Substitutions at the interface between a nanobody and a plant ACB domain

The site on this ACB domain-containing protein from lamiids posed a problem of mixed chemistry. Its helices placed aromatic and aliphatic side chains beside charges of both signs, while its loops exposed polar groups. A binder had to cover the greasy surface without burying those polar groups unpartnered. Structures and binding outcomes alike were computed, and none came from experiment.

Target sequence: MGLKEKFEEHHLKDKLLPGTIDHKDMLILYGLYKQAKIGNVNTDPSTFSNGIDIAMWDAWKAVEGKPTDEAMTEYIAKVKALVHETSTSSLTICHCCSIC

Starting nanobody: EVQLQASGGGLVQPGGSLRLSCAASGIISDLDAISWYRQAPGKQREVVATIFIFGVTNYQDSVEGRFTISRDMAKNTVYLQMNSLKPEDTAVYFCNARNFEGGGPSYWGQGTQVTVSS

Modelled complex:
Amino acid sequence: MGLKEKFEEHHLKDKLLPGTIDHKDMLILYGLYKQAKIGNVNTDPSTFSNGIDIAMWDAWKAVEGKPTDEAMTEYIAKVKALVHETSTSSLTICHCCSIC
Amino acid sequence: EVQLQASGGGLVQPGGSLRLSCAASGIISDLDAISWYRQAPGKQREVVATIFIFGVTNYQDSVEGRFTISRDMAKNTVYLQMNSLKPEDTAVYFCNARNFEGGGPSYWGQGTQVTVSS
């Protein structure tokens, strides 16, 4: 399976991420996704009127210049890490409780 | 092209609850953000809640803890659950979908009236 196909497969998986990922992780994931999908940031943030939209843009800007293949690789790694952390945290909490 | 239709508004007493729906026609899975806005009489339209491409949410301070934005990808619909409603929540509520690419689309739905009054 090629890198682009793995990237698209992992993009579908990111829709299954639980609502527990924080804004910092979401911004990292978003920046890598846009760099991989579109390339360098291509809008002017002065047109945005709220802080989270600006933060989304900043996250994309932060990876400006990153090669597409590198962005795809890092995106895949980040999705895998978040899926693993969520699953491990849930399992760890269950293991630490005597109710499991 | 995405077309958006907001619904679910109505008249409710203070402390009551409403659930707004924003039904989309077209593909919303590639959009970066979907937001609920509101506009009270004589005021500018303001963002109330946003759900982003990966399911993370953000809220205006005045509604955090009372409002919940969510989405149902199977129904292509975004919701705003509004609890503990106050008279200052009275407004026309609109949904918006957008992305942050150059030349990227921004779509607005027609609004639905929410009135909180005893």

Residues are numbered sequentially along each chain, without an antibody numbering scheme. Every substitution was in the binder, and each candidate was built on and compared with the incumbent, the best design up to that point.

(1) F54→M, in CDR2, was predicted to diminish binding. The phenylalanine had rested against target D14, M26, L29, Y30 and Y33, whereas methionine reached only M26 and Y30, and binder V56 lost target H23. The flexible chain probably filled this largely nonpolar pocket less well than the ring, and F54 was kept.

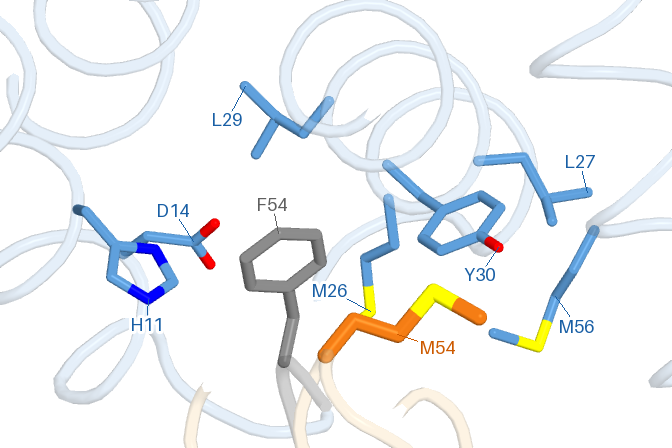
F54→M among target residues including M26, L29 and Y30, with the old side chain gray, the new one orange and the target blue. Here and below, any dashes link polar atoms that lie close in one sampled model; only those that persist from model to model count as bonds in the text.

(2) E101→D/G104→Y, both in CDR3, gave a better predicted binder. Aspartate preserved the glutamate's salt bridge to target K34 and its contacts with I38 and W60. Where glycine had made no lasting contact, tyrosine lay against target F48 and D53 and hydrogen-bonded to D53 and to the side chain and backbone of S49. These new contacts suggested a role for the tyrosine, although the substitutions were not tested separately. Both passed into the new incumbent.

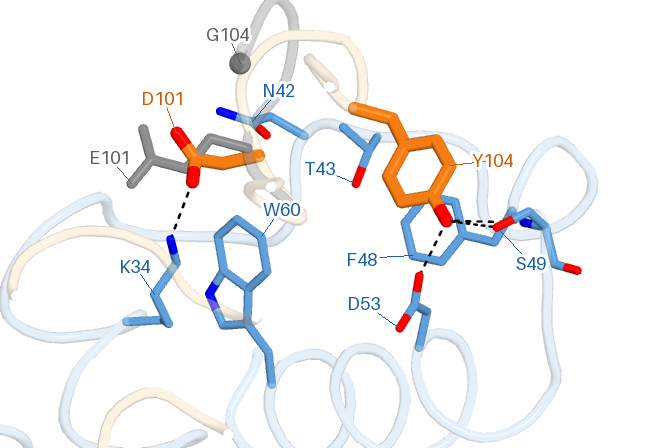
E101→D/G104→Y with target K34, F48, S49, D53 and W60.

(3) D30→W/F100→I, in CDR1 and CDR3, was predicted to be severely damaging, and the complex could not be modelled reliably. Binder D30 had held no stable contact, but the F100 ring had lain among target Y30, F48, D53 and M56. Either losing that ring or adding a bulky indole could have been responsible, and both were discarded.

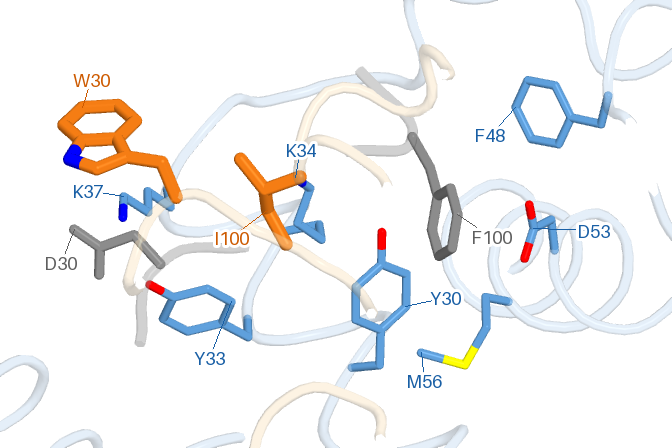
D30→W/F100→I superimposed on the incumbent's pose, near target Y30, F48, D53 and M56.

(4) Y104→L reduced predicted binding. Leucine, which has neither ring nor hydroxyl, kept none of the tyrosine's contacts with target F48, S49 and D53. Binder N58 also lost target I52, and binder D101 lost target I38. Hydrophobicity alone seemed insufficient at this partly polar patch, so Y104 stayed.

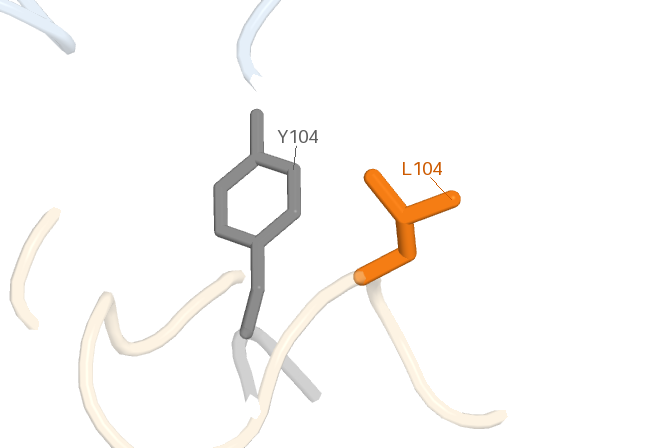
Y104→L with the old binder superimposed on the new pose, and no target residue near enough to draw.

(5) N58→L/S106→D, in CDR2 and CDR3, was far less likely to bind, by the model. Leucine gave up the asparagine's contact with target I52, and position 106 engaged the target in neither form. Binder Y104 meanwhile lost target F48 and its hydrogen bonds to D53 and the S49 backbone. The harm may thus have been indirect, but it could not be assigned to either substitution, and neither was retained.

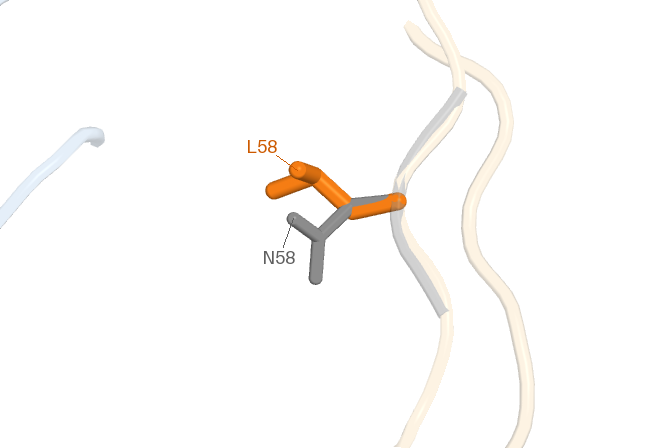
N58→L with the old binder superimposed on the new pose, and no target residue within drawing range.

(6) G102→P, in CDR3, produced a poorer predicted binder. Proline still touched target N42 but lost the glycine's backbone hydrogen bond to it. The backbone bond from binder F100 to target T43 also disappeared, as did contacts with target I38 and I52. Proline lacks an amide hydrogen and restricts the backbone, which plausibly spoiled the pairing of the loops. It was rejected.

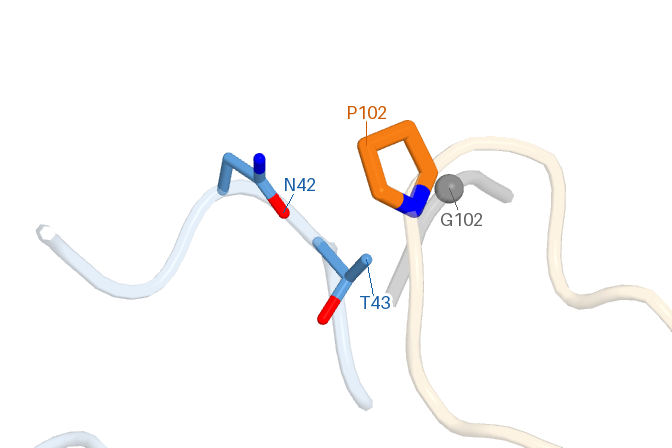
G102→P beside target N42 and T43.

(7) F100→L was predicted to be damaging. Leucine left the ring's place among target Y30, F48, D53 and M56 for Y33, K34 and I38, and its backbone bonded to K34 instead of T43. Binder D101 lost its salt bridge to target K34. The ring, which was kept, appeared to hold CDR3 in register.

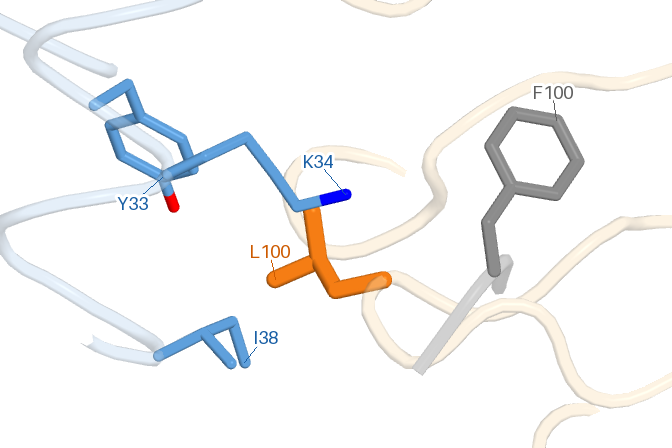
F100→L with the old binder superimposed on the new pose, near target Y33, K34 and I38.

(8) G102→N was predicted to boost binding. Unlike proline, asparagine preserved the backbone hydrogen bond to target N42, and it added a bond through its side chain. This polar pairing apparently outweighed the loss of nonpolar contact between binder R98 and target D53, and between binder D101 and target I38. The candidate became the incumbent.

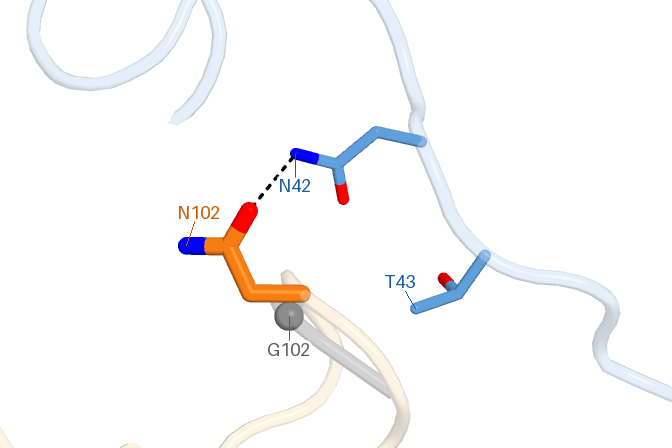
G102→N beside target N42 and T43.

(9) F54→L left predicted binding essentially unchanged. Leucine retained target L29 and Y30 but not M26, Y33 or Y75, while binder D32 and R98 settled more closely against target K34 and D53, respectively. Those gains may have compensated, or a branched chain may have suited the pocket better than methionine had. With no clear advantage, the incumbent kept F54.

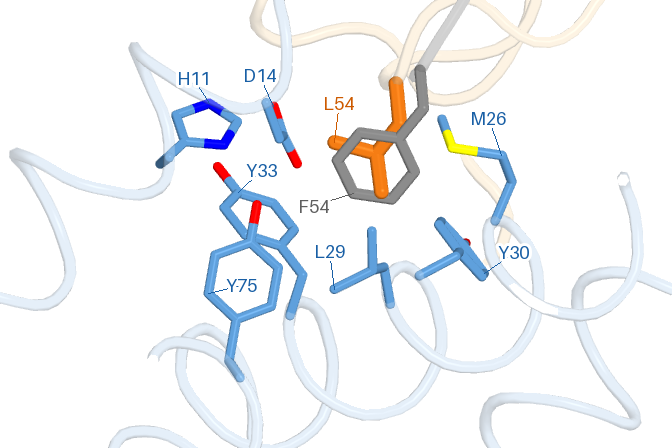
F54→L among target residues including M26, L29, Y30, Y33 and Y75.

(10) R98→H/Y104→T, both in CDR3, sharply reduced predicted binding. Histidine, shorter and mostly neutral, only grazed target D53, with which arginine had formed a salt bridge. Threonine merely brushed target T47, replacing none of the tyrosine's contacts with F48, S49 and D53. Target D53 thus lost its polar partners together, a likely cause that left each substitution's share unknown. Neither was carried forward.

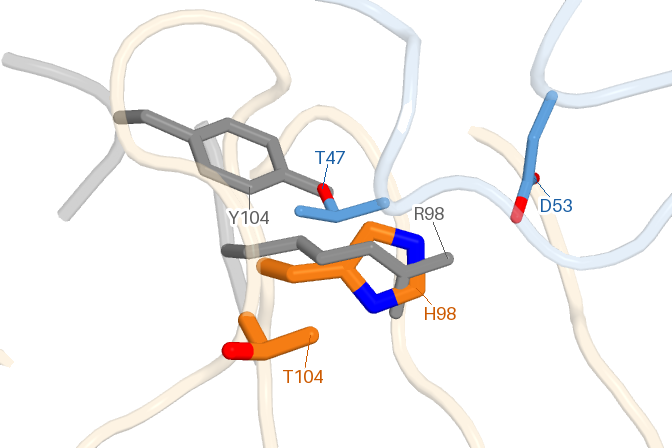
R98→H/Y104→T with the old binder superimposed on the new pose, near target T47 and D53.

(11) T50→I/F52→V, both in CDR2, was predicted to be advantageous. Isoleucine met target N50 and I52, where threonine had made no persistent contact. Valine kept the phenylalanine's contacts with target I52 and M56 and also reached M26. The binder's framework residue Y37 gained a hydrogen bond to target N50, and binder D101 regained target I38. Redistributing bulk may have seated the strand more closely, and the pair entered the incumbent together.

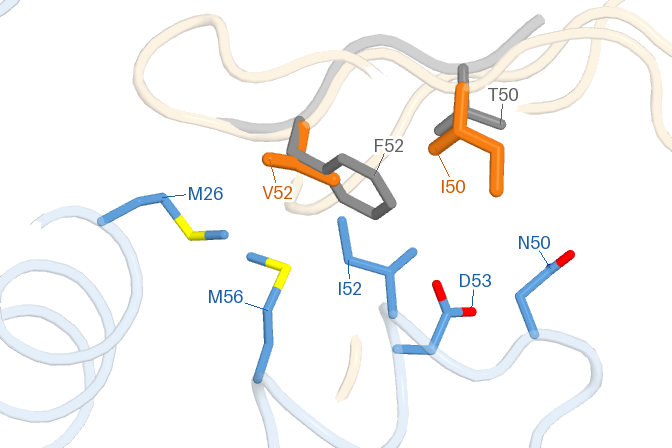
T50→I/F52→V with target M26, N50, I52, D53 and M56.

(12) F100→V gave a much poorer predicted binder, with no dependable placement on the target. Valine was presumably too small to span target Y30, F48, D53 and M56 as the ring had, consistent with the earlier leucine result. F100 remained.

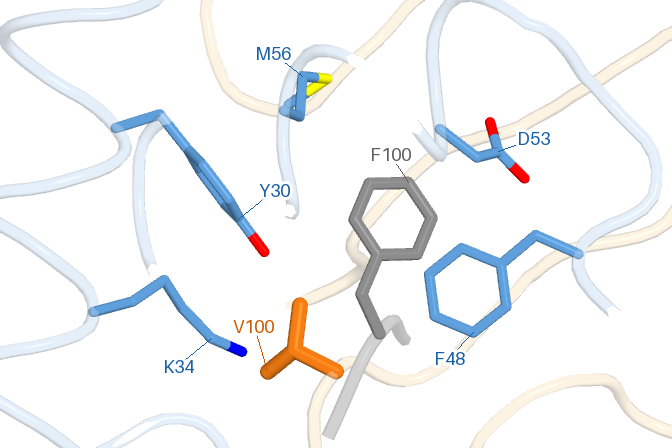
F100→V superimposed on the incumbent's pose, near target Y30, F48, D53 and M56.

(13) D32→A/T57→I, in CDR1 and CDR2, was predicted to diminish binding greatly, leaving the pose uncertain. Alanine could supply neither the aspartate's hydrogen bond to target Y30 nor its salt bridge to K34, whereas the threonine had scarcely reached target H23. Loss of the carboxylate was the readier explanation, though an unproven one, and both substitutions were dropped.

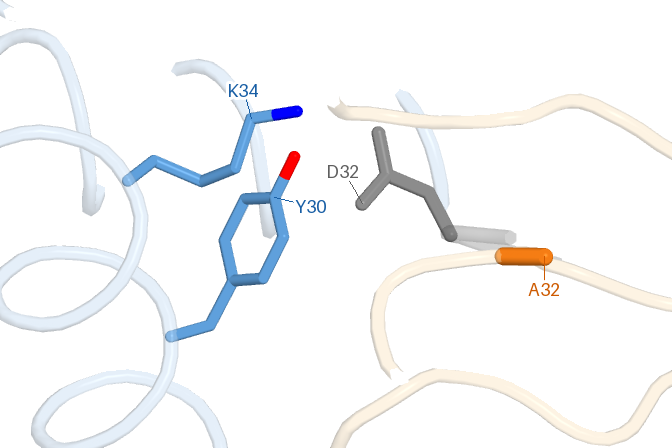
D32→A superimposed on the incumbent's pose, near target Y30 and K34.

(14) D32→E/G103→D, in CDR1 and CDR3, was much less likely to bind, by the model. Glutamate kept the bonds to target Y30 and K34 and reached M56, while aspartate lost the glycine's faint contact with target T43. The binder shifted, however, and its Y37 and I50 parted from target N50. Either the longer acid or the loss of a flexible glycine might have displaced it. The incumbent stood.

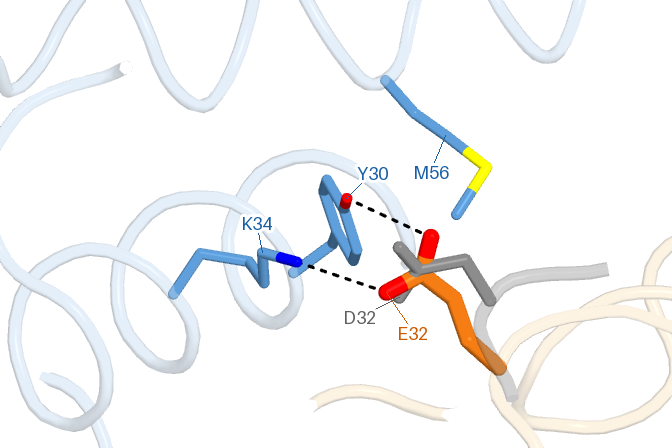
D32→E with target Y30, K34 and M56.

(15) S29→T, in CDR1, was predicted to be tolerated, with no appreciable change. Both side chains only skimmed target H11, so the extra methyl group seemed to have little to engage. Serine was retained.

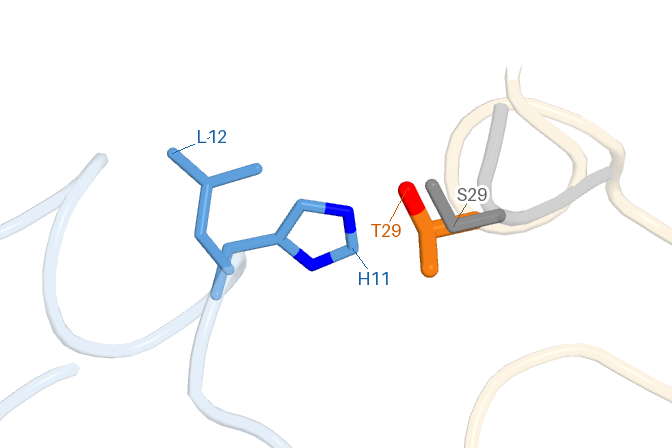
S29→T near target H11 and L12.

(16) Y104→L, now on the later incumbent, was predicted to be severely damaging. Leucine again lost target F48, S49 and D53. Binder N102 also lost its hydrogen bonds to target N42, which bonded to the backbone of binder D101 instead. The tyrosine therefore seemed to help position the rest of CDR3, and it was kept.

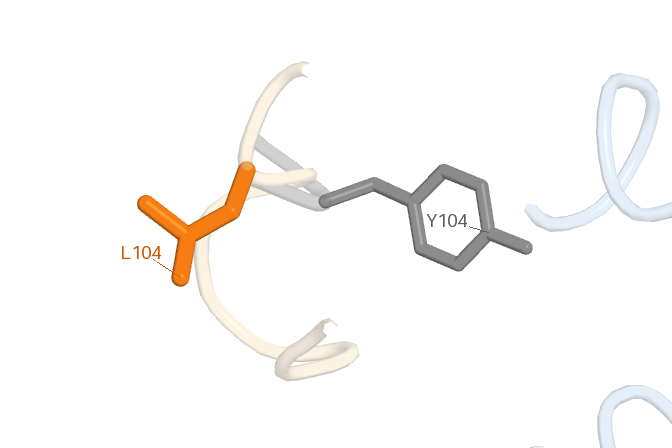
Y104→L with the old binder superimposed on the new pose, and no target residue close enough to show.

(17) D30→K, in CDR1, markedly reduced predicted binding. In this incumbent the aspartate formed a salt bridge with target K37, whereas lysine found no stable partner. Binder Y37 and I50 also lost target N50, and binder F54 lost target M26. Repulsion between the lysines was a plausible cause, and the substitution was rejected.

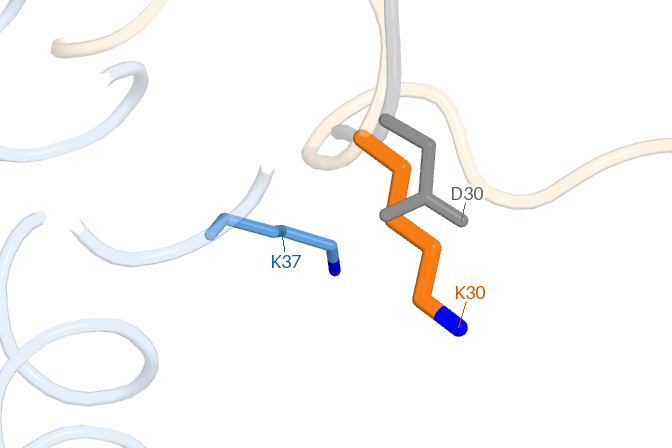
D30→K near target K37.

The best design overall was candidate 11, which carried T50→I/F52→V/E101→D/G102→N/G104→Y. It was a far better predicted binder than the starting nanobody, and its interface was modelled with confidence.

Final nanobody: EVQLQASGGGLVQPGGSLRLSCAASGIISDLDAISWYRQAPGKQREVVAIIVIFGVTNYQDSVEGRFTISRDMAKNTVYLQMNSLKPEDTAVYFCNARNFDNGYPSYWGQGTQVTVSS

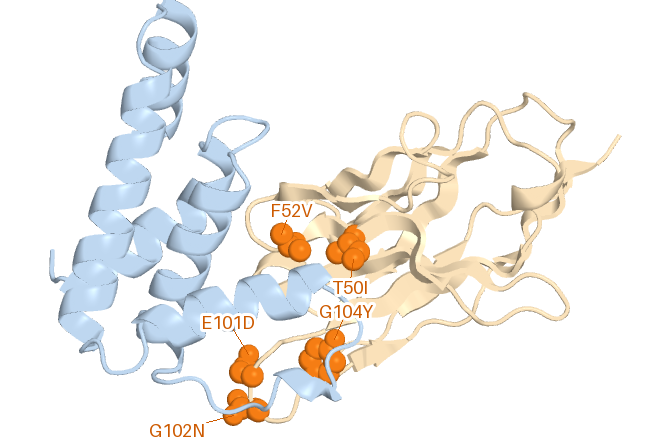
The final complex, with the target pale blue, the binder pale orange and the side chains that differ from the start as orange spheres.

The predictions favored an interface carried by CDR3 aromatics, with phenylalanine at binder position 100 between target Y30, F48 and M56, and tyrosine at 104 against target F48, S49 and D53. In CDR2 they favored phenylalanine or leucine at 54, beside target L29 and Y30, and the branched pair I50 and V52 over target I52. Around these lay matched polar groups: binder D30 facing target K37, binder D32 and D101 facing target K34, binder R98 facing target D53, and binder N102 bonding to target N42. They disfavored aliphatic replacements at 100 and 104, methionine at 54, proline at 102 and lysine at 30. Changes at 32, 58, 98, 103 and 106 fared badly only as members of pairs, so the case for leaving those positions alone was less certain.